# Side-chain swaps at a nanobody interface with a bacterial nucleotidyltransferase

The target was a nucleotidyltransferase from the Terrabacteria group, or possibly one domain of it: MDKIDFTPLEKAIKSLDEIIERYNRESYDDAIRDAMIKRFEYTYSLSLRFLNRFLKQMLPEIEDNLTFNEIIRESNRFGLLKTNLEEWTLYRQKRNMSSHTYDEDGAKSLVVVIHNFRDEAHFLLEQLKKNIND

The starting binder was a nanobody of 118 residues: QVQLVESGGGLVQPGGSLRLSCAASGFTSDDVWTNWYRQVPGQGLEWVTSIHSDGFALYADSVKGRFTVSRDNPKSTVSLQMNSLKPEDTGVYYCMALEFGDDFDEHWGQGTQVTVSS

Folding the sequences together gives this model.
């Protein structure tokens, strides 16, 4: 596969930007918060998928999908990420949280994590586009 | 084991409509993304639209406003309503599903032909 179409990831990141801006204005609204969490989860999942696809193209000796740890380590080696396994493990933890575990303090912590993730997602998209177009 | 079967393709005149279906089985999780891609003759695969099992949808600019993706949970199907079809929409349409977890495998259907011609 010669080119990877990153448009799905780009659209997801834009959608996450939009809901974060709405949440900053309407943080009292549970529906807005829930939408923001869902778009974080979607964008996180797409980010790993596109990193895995890119890395498999660059490392043709790898026949199976990479593990989470391998994706983050190899992505760092290719300069695709600003952060490392510690930060990404936190993103995965927040992505995997179930049920209504968010009290007020937990909700504030999650918002910080989502903002940090959004910045990382923008960076990795730019890096993926640069490395594919070479 | 995940299986996807597309249906609903055919020949239609410009300006016409078609509805594609993707029947899916074998998922183990509620976190599934279903995607429509198309293979245009002489070009690579082009992403068309994505929908999450919770109903959140994204569209390529070239189809936004003309195509609507939807899901029917009781039937485990994803549908693509294609309106105002153009000759440029001609191609083989594939559904592809992505079930998220530690396994990032893509599951592809066999494809269904859409031909827009007078």
């Amino acid at each position: 596969m010669d080119k990877i179409d990153f448009t799905p990831l780009e659209k997801a990141i834009k959608s996450l930007d939009e809901i974060i801006e709405r949440y900053n204005r309407e943080s009292y609204d549970d529906a807005i918060r829930d939408a923001m969490i869902k778009r974080f989860e979607y964008t996180y999942s797409l980010s790993l998928r596109f990193l895995n696809r890119f890395l498999k193209q660059m490392l043709p000796e790898i026949e199976d999908n990479l593990t989470f740890n391998e994706i983050i380590r190899e992505s760092n080696r290719f300069g695709l990420l600003k952060t490392n396994l510690e930060e990404w493990t936190l993103y995965r933890q927040k992505r995997n949280m179930s049920s209504h575990t968010y009290d007020e303090d937990g909700a504030k912590s999650l918002v910080v994590v989502i903002h940090n993730f959004r910045d990382e997602a923008h960076f990795l998209l730019e890096q993926l586009k640069k490395n594919i177009n070479d | 084991q995940v299986q996807l079967v597309e249906s609903g393709g055919g020949l239609v005149q410009p300006g016409g409509s078609l509805r594609l279906s993707c029947a899916a089985s074998g998922f183990t999780s509620d976190d599934v993304w279903t995607n429509w891609y198309r293979q245009v003759p002489g070009q690579g695969l082009e992403w068309v639209t994505s929908i999450h099992s919770d109903g959140f949808a994204l569209y390529a600019d070239s189809v936004k406003g003309r195509f609507t993706v939807s899901r029917d949970n009781p039937k485990s199907t994803v549908s693509l309503q294609m309106n105002s079809l153009k000759p440029e929409d001609t191609g083989v349409y594939y559904c592809m599903a992505l079930e998220f977890g530690d396994d990032f495998d893509e599951h592809w259907g066999q494809g269904t032909q859409v031909t827009v011609s007078s």

Residues are numbered sequentially along each chain, not by an antibody scheme. All structures and binding effects were computed, and none was measured in an experiment.

The site was mostly helical and rich in basic residues. Binder Trp33 (CDR1) and Phe56 (CDR2) lay against target Tyr42, while binder Trp47, Leu58 and Asp61 gathered around target Lys11. In CDR3, Leu98 and Phe100 met target Arg49, Phe104 covered target Leu48 and Ile71, and Glu106 paired with target Arg49 and Arg53. Each variant was made from the baseline, the best design up to that point, and its swaps were kept only if it scored above that design.

1. Trp33Tyr scored about level with the baseline. The tyrosine rested on target Tyr42 as the tryptophan had, suggesting that a smaller aromatic ring was enough for this CDR1 contact.

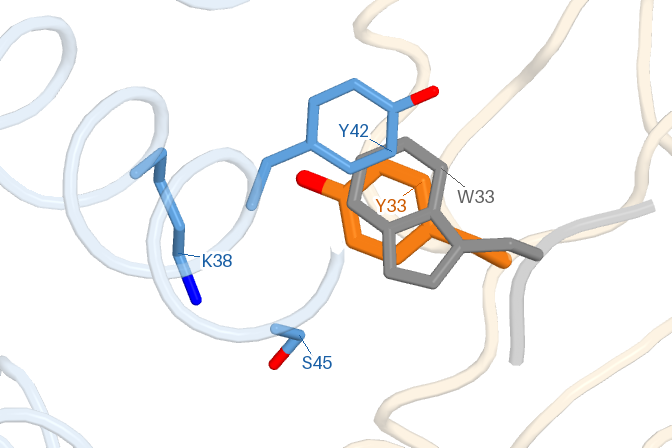
Trp33Tyr, with the old side chain in gray, the new one in orange, and target Lys38, Tyr42 and Ser45 in blue. Each close-up shows one of several predicted models, with close polar atoms joined by dashes; the text counts only contacts that most of the models share.

2. Glu106Gly lowered the predicted affinity. The glutamate had formed salt bridges with target Arg49 and Arg53, and without it the binder could not be placed reliably. Glycine offers the arginines no countercharge and also loosens the backbone, so either effect may have unsettled CDR3.

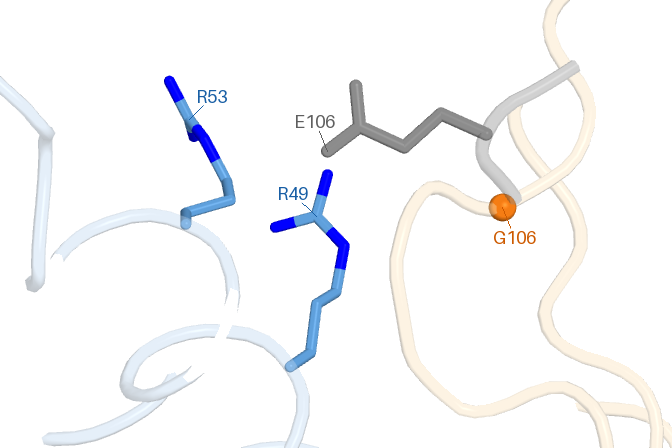
Glu106Gly beside target Arg49 and Arg53.

3. Ser50Gly/Leu58Arg scored far below the baseline. In CDR2, Ser50 had only grazed target Tyr42, whereas Leu58 had lain against target Lys11 and Ala12. No dependable binding mode emerged for the variant. A long cation beside a lysine was a plausible cause, although the glycine's share could not be separated.

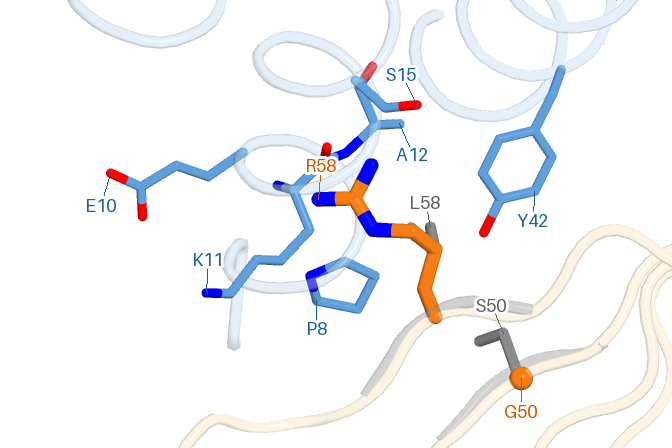
Leu58Arg and Ser50Gly, laid onto the earlier design's pose, near target Lys11, Ala12 and Tyr42.

4. Leu98Tyr/Gly101Leu/Glu106Asp was predicted to stabilize the complex and became the baseline. Tyr98 took over the leucine's contact with target Arg49, Leu101 brushed target Arg95 where glycine had made no lasting contact, and the shorter Asp106 still bridged to target Arg49 and Arg53. An aromatic face suits the flat, charged end of an arginine, which may have helped, but none of these CDR3 swaps was tested alone.

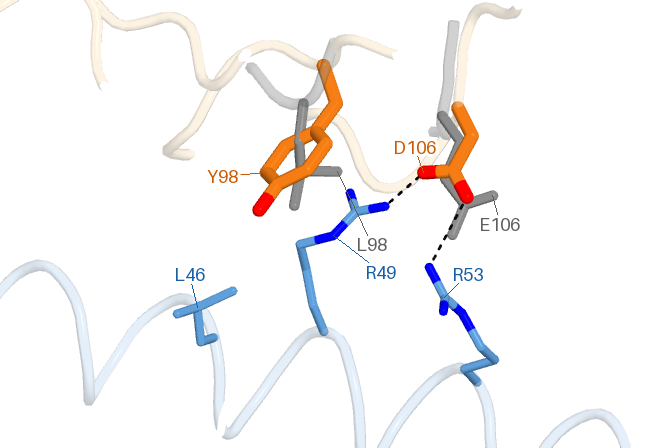
Glu106Asp and Leu98Tyr with target Leu46, Arg49 and Arg53.

5. Trp33Asn/Phe104Ile was inferior by the score. Asn33 still met target Tyr42, though with less surface to offer. Phe104 had by then spanned target Leu48, Arg49, Asn52, Asn65 and Ile71; isoleucine kept the packing only at Asn65 and Ile71, adding a backbone hydrogen bond to Arg49. Binder Leu58 reached target Tyr42, but binder Asp54 lost its hydrogen bond there. The removal of either ring could have been responsible.

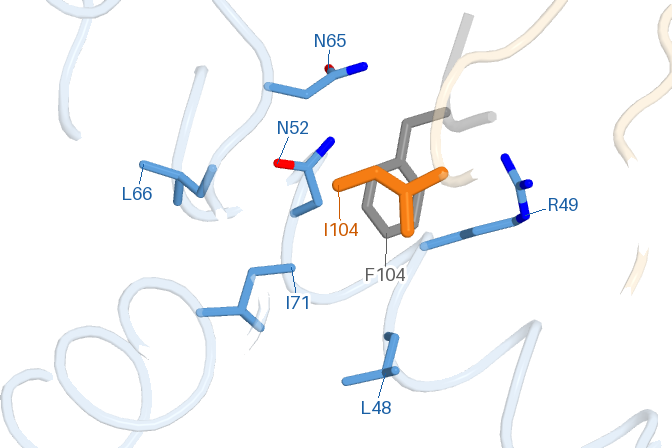
Phe104Ile among target Leu48, Arg49, Asn52, Asn65 and Ile71.

6. Ser53Asp/Phe100Ala scored above the baseline and replaced it. Binder position 53 had no persistent target contact before or after. Phe100 had pressed against target Glu41, Ser45 and Arg95, whereas Ala100 made a backbone hydrogen bond to Ser45. Shedding the ring may have let CDR3 settle closer, and the added acid may have suited the basic surface from a distance.

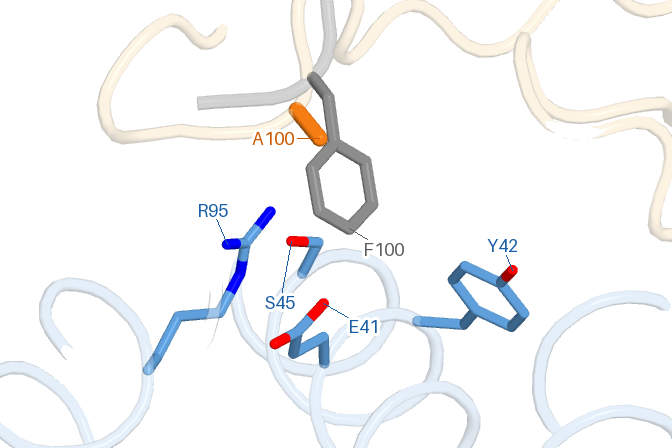
Phe100Ala facing target Glu41, Tyr42, Ser45 and Arg95.

7. With Phe56Ser/Tyr59Leu/Phe104Tyr, predicted affinity was much lower. Phe56 had covered target Arg39 and Tyr42, but serine merely skimmed target Lys38. Binder His52 and Asp54 also lost hold of Tyr42, and binder Leu58 left target Ala12. Position 59 stayed at the fringe, while Tyr104 retained target Leu48 and Ile71 but covered less of its patch. The likeliest reading was that CDR2 depended on the ring at 56, though the other swaps may have contributed.

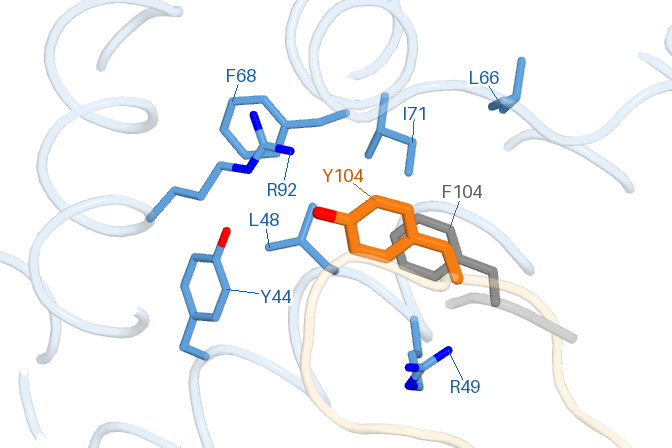
Phe104Tyr near target Leu48, Arg49 and Ile71.

8. His52Phe was superior by the score and was carried forward. Histidine had contacted target Tyr42, and phenylalanine extended that contact to target Leu46, probably because a wholly nonpolar ring better matched this hydrophobic patch. Binder Trp33 gained target Ser45, binder Phe56 gained target Ser15, and binder Asp53 formed a salt bridge with target Lys38. The salt bridge from binder Asp31 to target Arg95 was lost without cancelling the benefit.

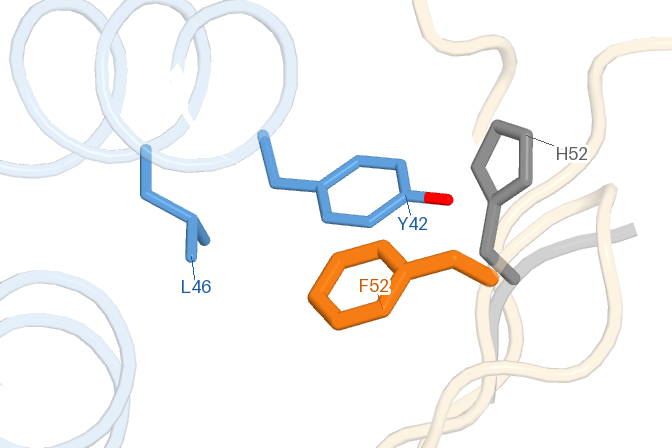
His52Phe against target Tyr42 and Leu46.

9. Phe52His/Tyr98Leu/Leu101Gly, which restored three starting residues, was predicted to destabilize the complex severely. The binder shifted on the target. His52 no longer reached target Leu46, Gly101 gave up the leucine's packing against target Arg95, and Leu98 stayed on target Arg49 with an added backbone hydrogen bond. The salt bridge of binder Asp31 returned as that of Asp53 disappeared. The result agreed with the benefit of Phe52, and its size suggested that the CDR3 reversions also mattered.

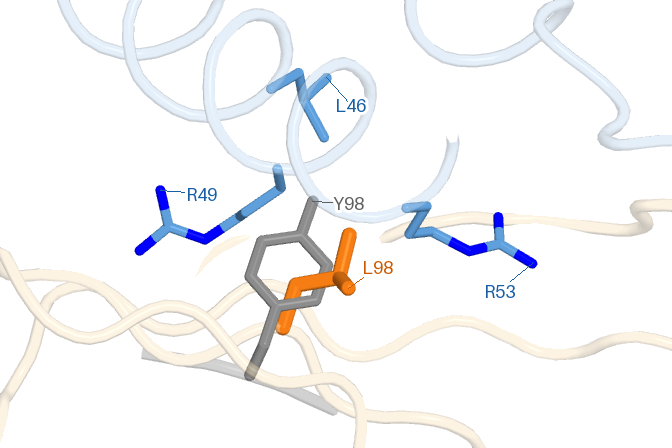
Tyr98Leu, with the old binder laid onto the new pose, near target Leu46, Arg49 and Arg53.

10. Asp30Ser/Tyr98Glu scored below the baseline. Binder position 30 made no lasting contact in either form, while Glu98 remained against target Arg49 and added a salt bridge to it. The contacts alone did not explain the loss. Perhaps an arginine already paired with binder Asp106 gained less from another acid than from a ring, although an effect of Ser30 could not be excluded.

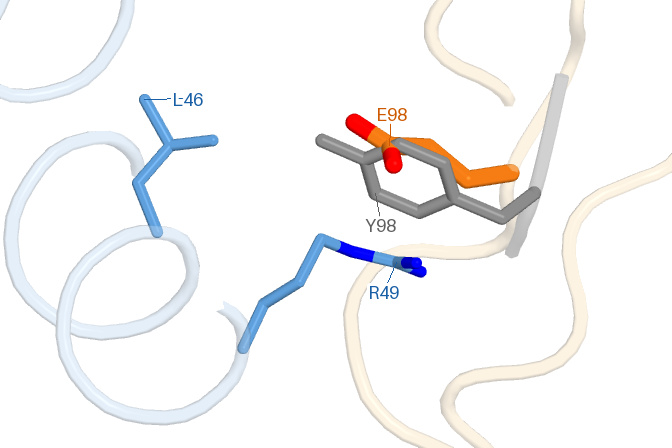
Tyr98Glu beside target Leu46 and Arg49.

11. Phe56Tyr/Tyr59Phe left predicted affinity essentially unchanged. Tyr56 preserved the ring's contacts with target Ser15, Arg39 and Tyr42 and added a hydrogen bond to Ser15, while Phe59 still only grazed target Lys11. The new bond may simply have repaid the cost of taking a hydroxyl out of water.

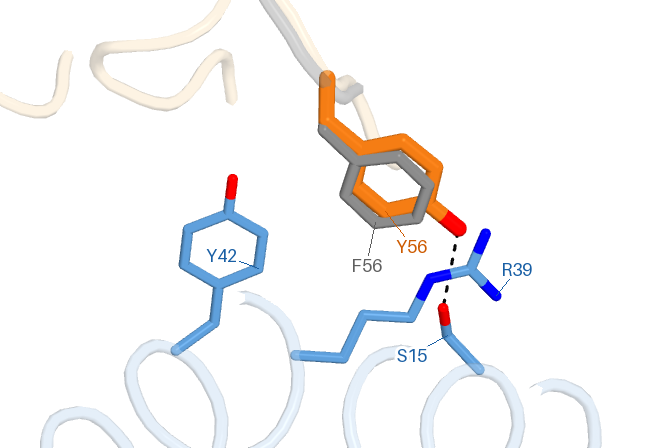
Phe56Tyr with target Ser15, Arg39 and Tyr42.

12. Tyr98Phe/Phe104Val was roughly equivalent by the score. Phe98 lay on target Arg49 as tyrosine had, implying that the hydroxyl was dispensable. Val104 kept target Asn52 and Asn65 and made a backbone hydrogen bond to Arg49, but released Leu48 and Ile71. Its neighbours may have compensated, since binder Leu101, Asp102 and Asp103 gained contacts with target Asn96, Arg49 and Leu48, respectively.

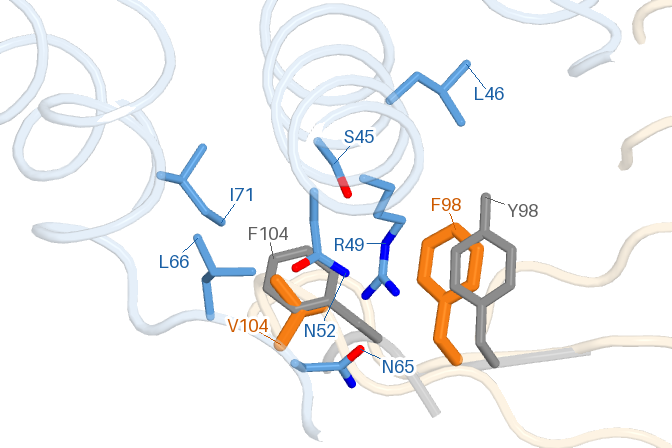
Phe104Val and Tyr98Phe near target Arg49, Asn52, Asn65 and Ile71.

13. Asp54Tyr/Leu58Val/Phe104Trp was greatly inferior by the score. Tyr54 stayed against target Lys38 but lacked the aspartate's complementary charge and its hydrogen bond to target Tyr42. The shorter Val58 touched target Lys11 without reaching Ala12, and Trp104 held the phenylalanine's patch except for target Asn52. Each swap gave something up, and the losses may have accumulated.

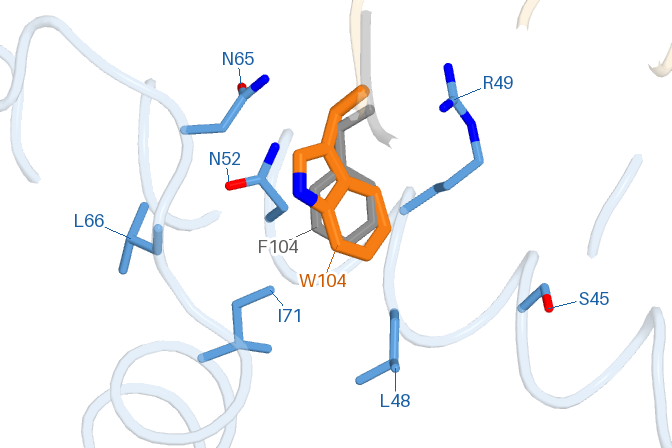
Phe104Trp among target Leu48, Arg49, Asn52, Asn65 and Ile71.

14. Trp33Tyr, repeated on the newer baseline, again scored about the same. Tyrosine kept target Tyr42 and exchanged the tryptophan's contact with target Ser45 for a hydrogen bond to target Arg95, apparently an even trade.

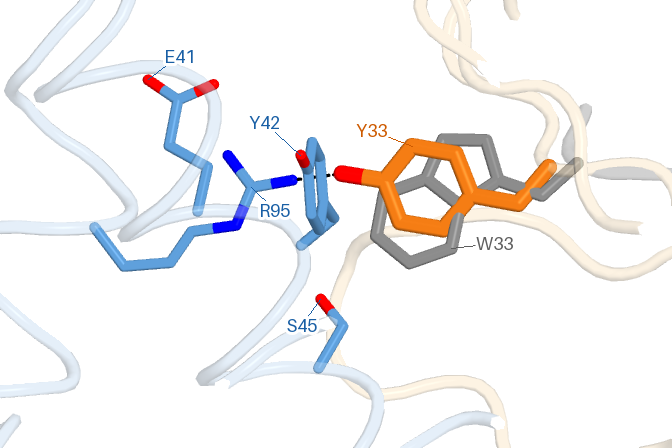
Trp33Tyr with target Glu41, Tyr42, Ser45 and Arg95.

15. For Asp54His/Phe56Trp/Tyr98Lys, predicted affinity was far lower. The binder's placement was too uncertain for new contacts to be read. The swaps removed an acid beside target Lys38, enlarged the ring that had fitted against target Ser15, Arg39 and Tyr42, and put a cation where tyrosine had met target Arg49. Charge mismatch and crowding were both plausible causes.

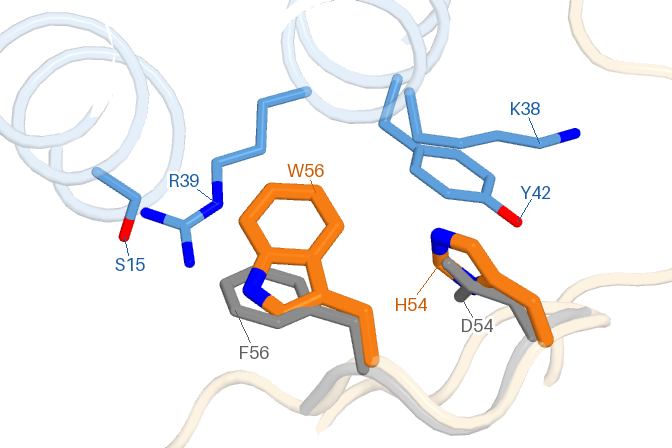
Phe56Trp and Asp54His with target Ser15, Lys38, Arg39 and Tyr42.

16. Phe56His/Leu58Ile was predicted to destabilize the complex strongly. His56 stayed on target Tyr42 and hydrogen-bonded to it and to Ser15, but lost the packing against Ser15 and Arg39. Ile58 kept target Lys11 while moving from Ala12 to Pro8. Polar bonds may have been a poor substitute for nonpolar coverage, or isoleucine, which like valine branches near the backbone, may have fitted badly.

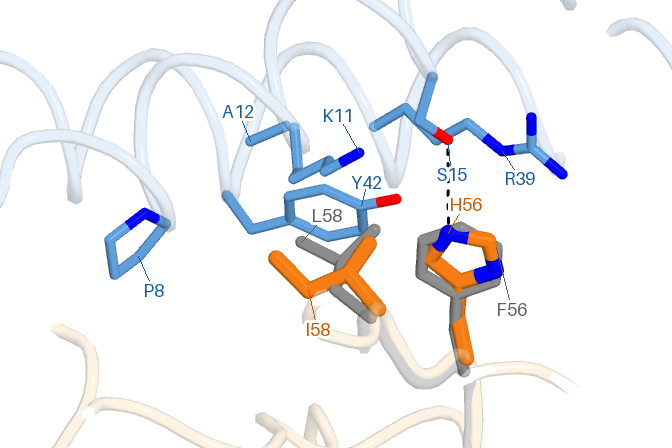
Phe56His and Leu58Ile along target Pro8, Lys11, Ala12, Ser15, Arg39 and Tyr42.

17. Asp54Gly/Asp102Pro scored below the baseline. Gly54 lost the aspartate's contact with target Lys38 and its hydrogen bond to target Tyr42, and nearby binder Phe56 left target Ser15. Binder position 102 had no steady partner in either form, yet proline may have reshaped the loop, because adjacent Asp103 lost its backbone hydrogen bond to target Arg49.

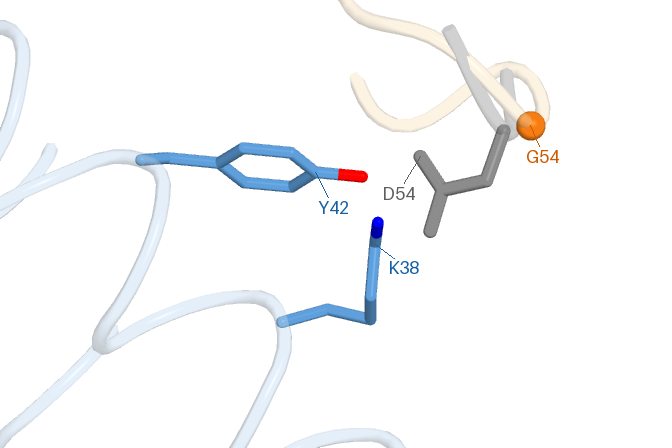
Asp54Gly beside target Lys38 and Tyr42.

18. Asp102Phe/Asp105Tyr/Asp106Trp sharply lowered the predicted affinity. Asp105 had hydrogen-bonded to target Asn65, and Asp106 had formed salt bridges with target Arg49 and Arg53. Their aromatic replacements made only glancing contact, and Phe102 found no lasting partner. As with Glu106Gly, the arginines appeared to need a countercharge, for which bulk could not substitute.

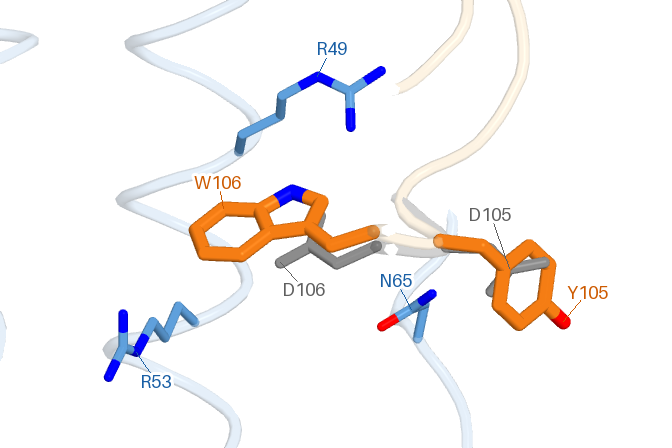
Asp106Trp and Asp105Tyr near target Arg49, Arg53 and Asn65.

The best design overall was variant 8, which carried His52Phe/Ser53Asp/Leu98Tyr/Phe100Ala/Gly101Leu/Glu106Asp. It scored far above the starting nanobody, and its interface was predicted with confidence.

Its sequence was: QVQLVESGGGLVQPGGSLRLSCAASGFTSDDVWTNWYRQVPGQGLEWVTSIFDDGFALYADSVKGRFTVSRDNPKSTVSLQMNSLKPEDTGVYYCMAYEALDDFDDHWGQGTQVTVSS

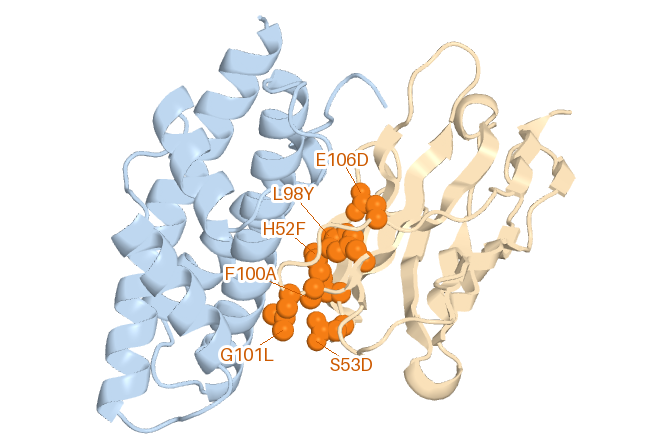
The whole final complex, with the target in pale blue, the binder in pale orange and the side chains that differ from the start as orange spheres.

Taken together, the predictions favored a binder that surrounded target Tyr42 with aromatic rings: tryptophan or tyrosine at 33, phenylalanine at 52, and phenylalanine or tyrosine at 56. Only the gain from Phe52 was isolated by a single swap. Beside this cluster, they favored keeping binder Leu58 against target Lys11 and Ala12, next to framework Trp47 and Asp61, which were never varied. In CDR3 they favored tyrosine or phenylalanine at 98 against target Arg49, accompanied by a small Ala100 and a nonpolar Leu101. Binder Phe104 made broad contact, although valine was tolerated there alongside Phe98.

The predictions also favored acids facing the target's basic residues, with binder Asp53 and Asp54 near target Lys38 and an aspartate or glutamate at 106 for target Arg49 and Arg53. They disfavored variants that removed the acid at 54 or 106, placed a cation at 58 or 98, or put a small or more polar residue such as asparagine, serine or histidine in the aromatic cluster. An extra hydrogen bond or salt bridge was not in itself enough to raise predicted affinity, particularly where it cost a well-placed nonpolar ring.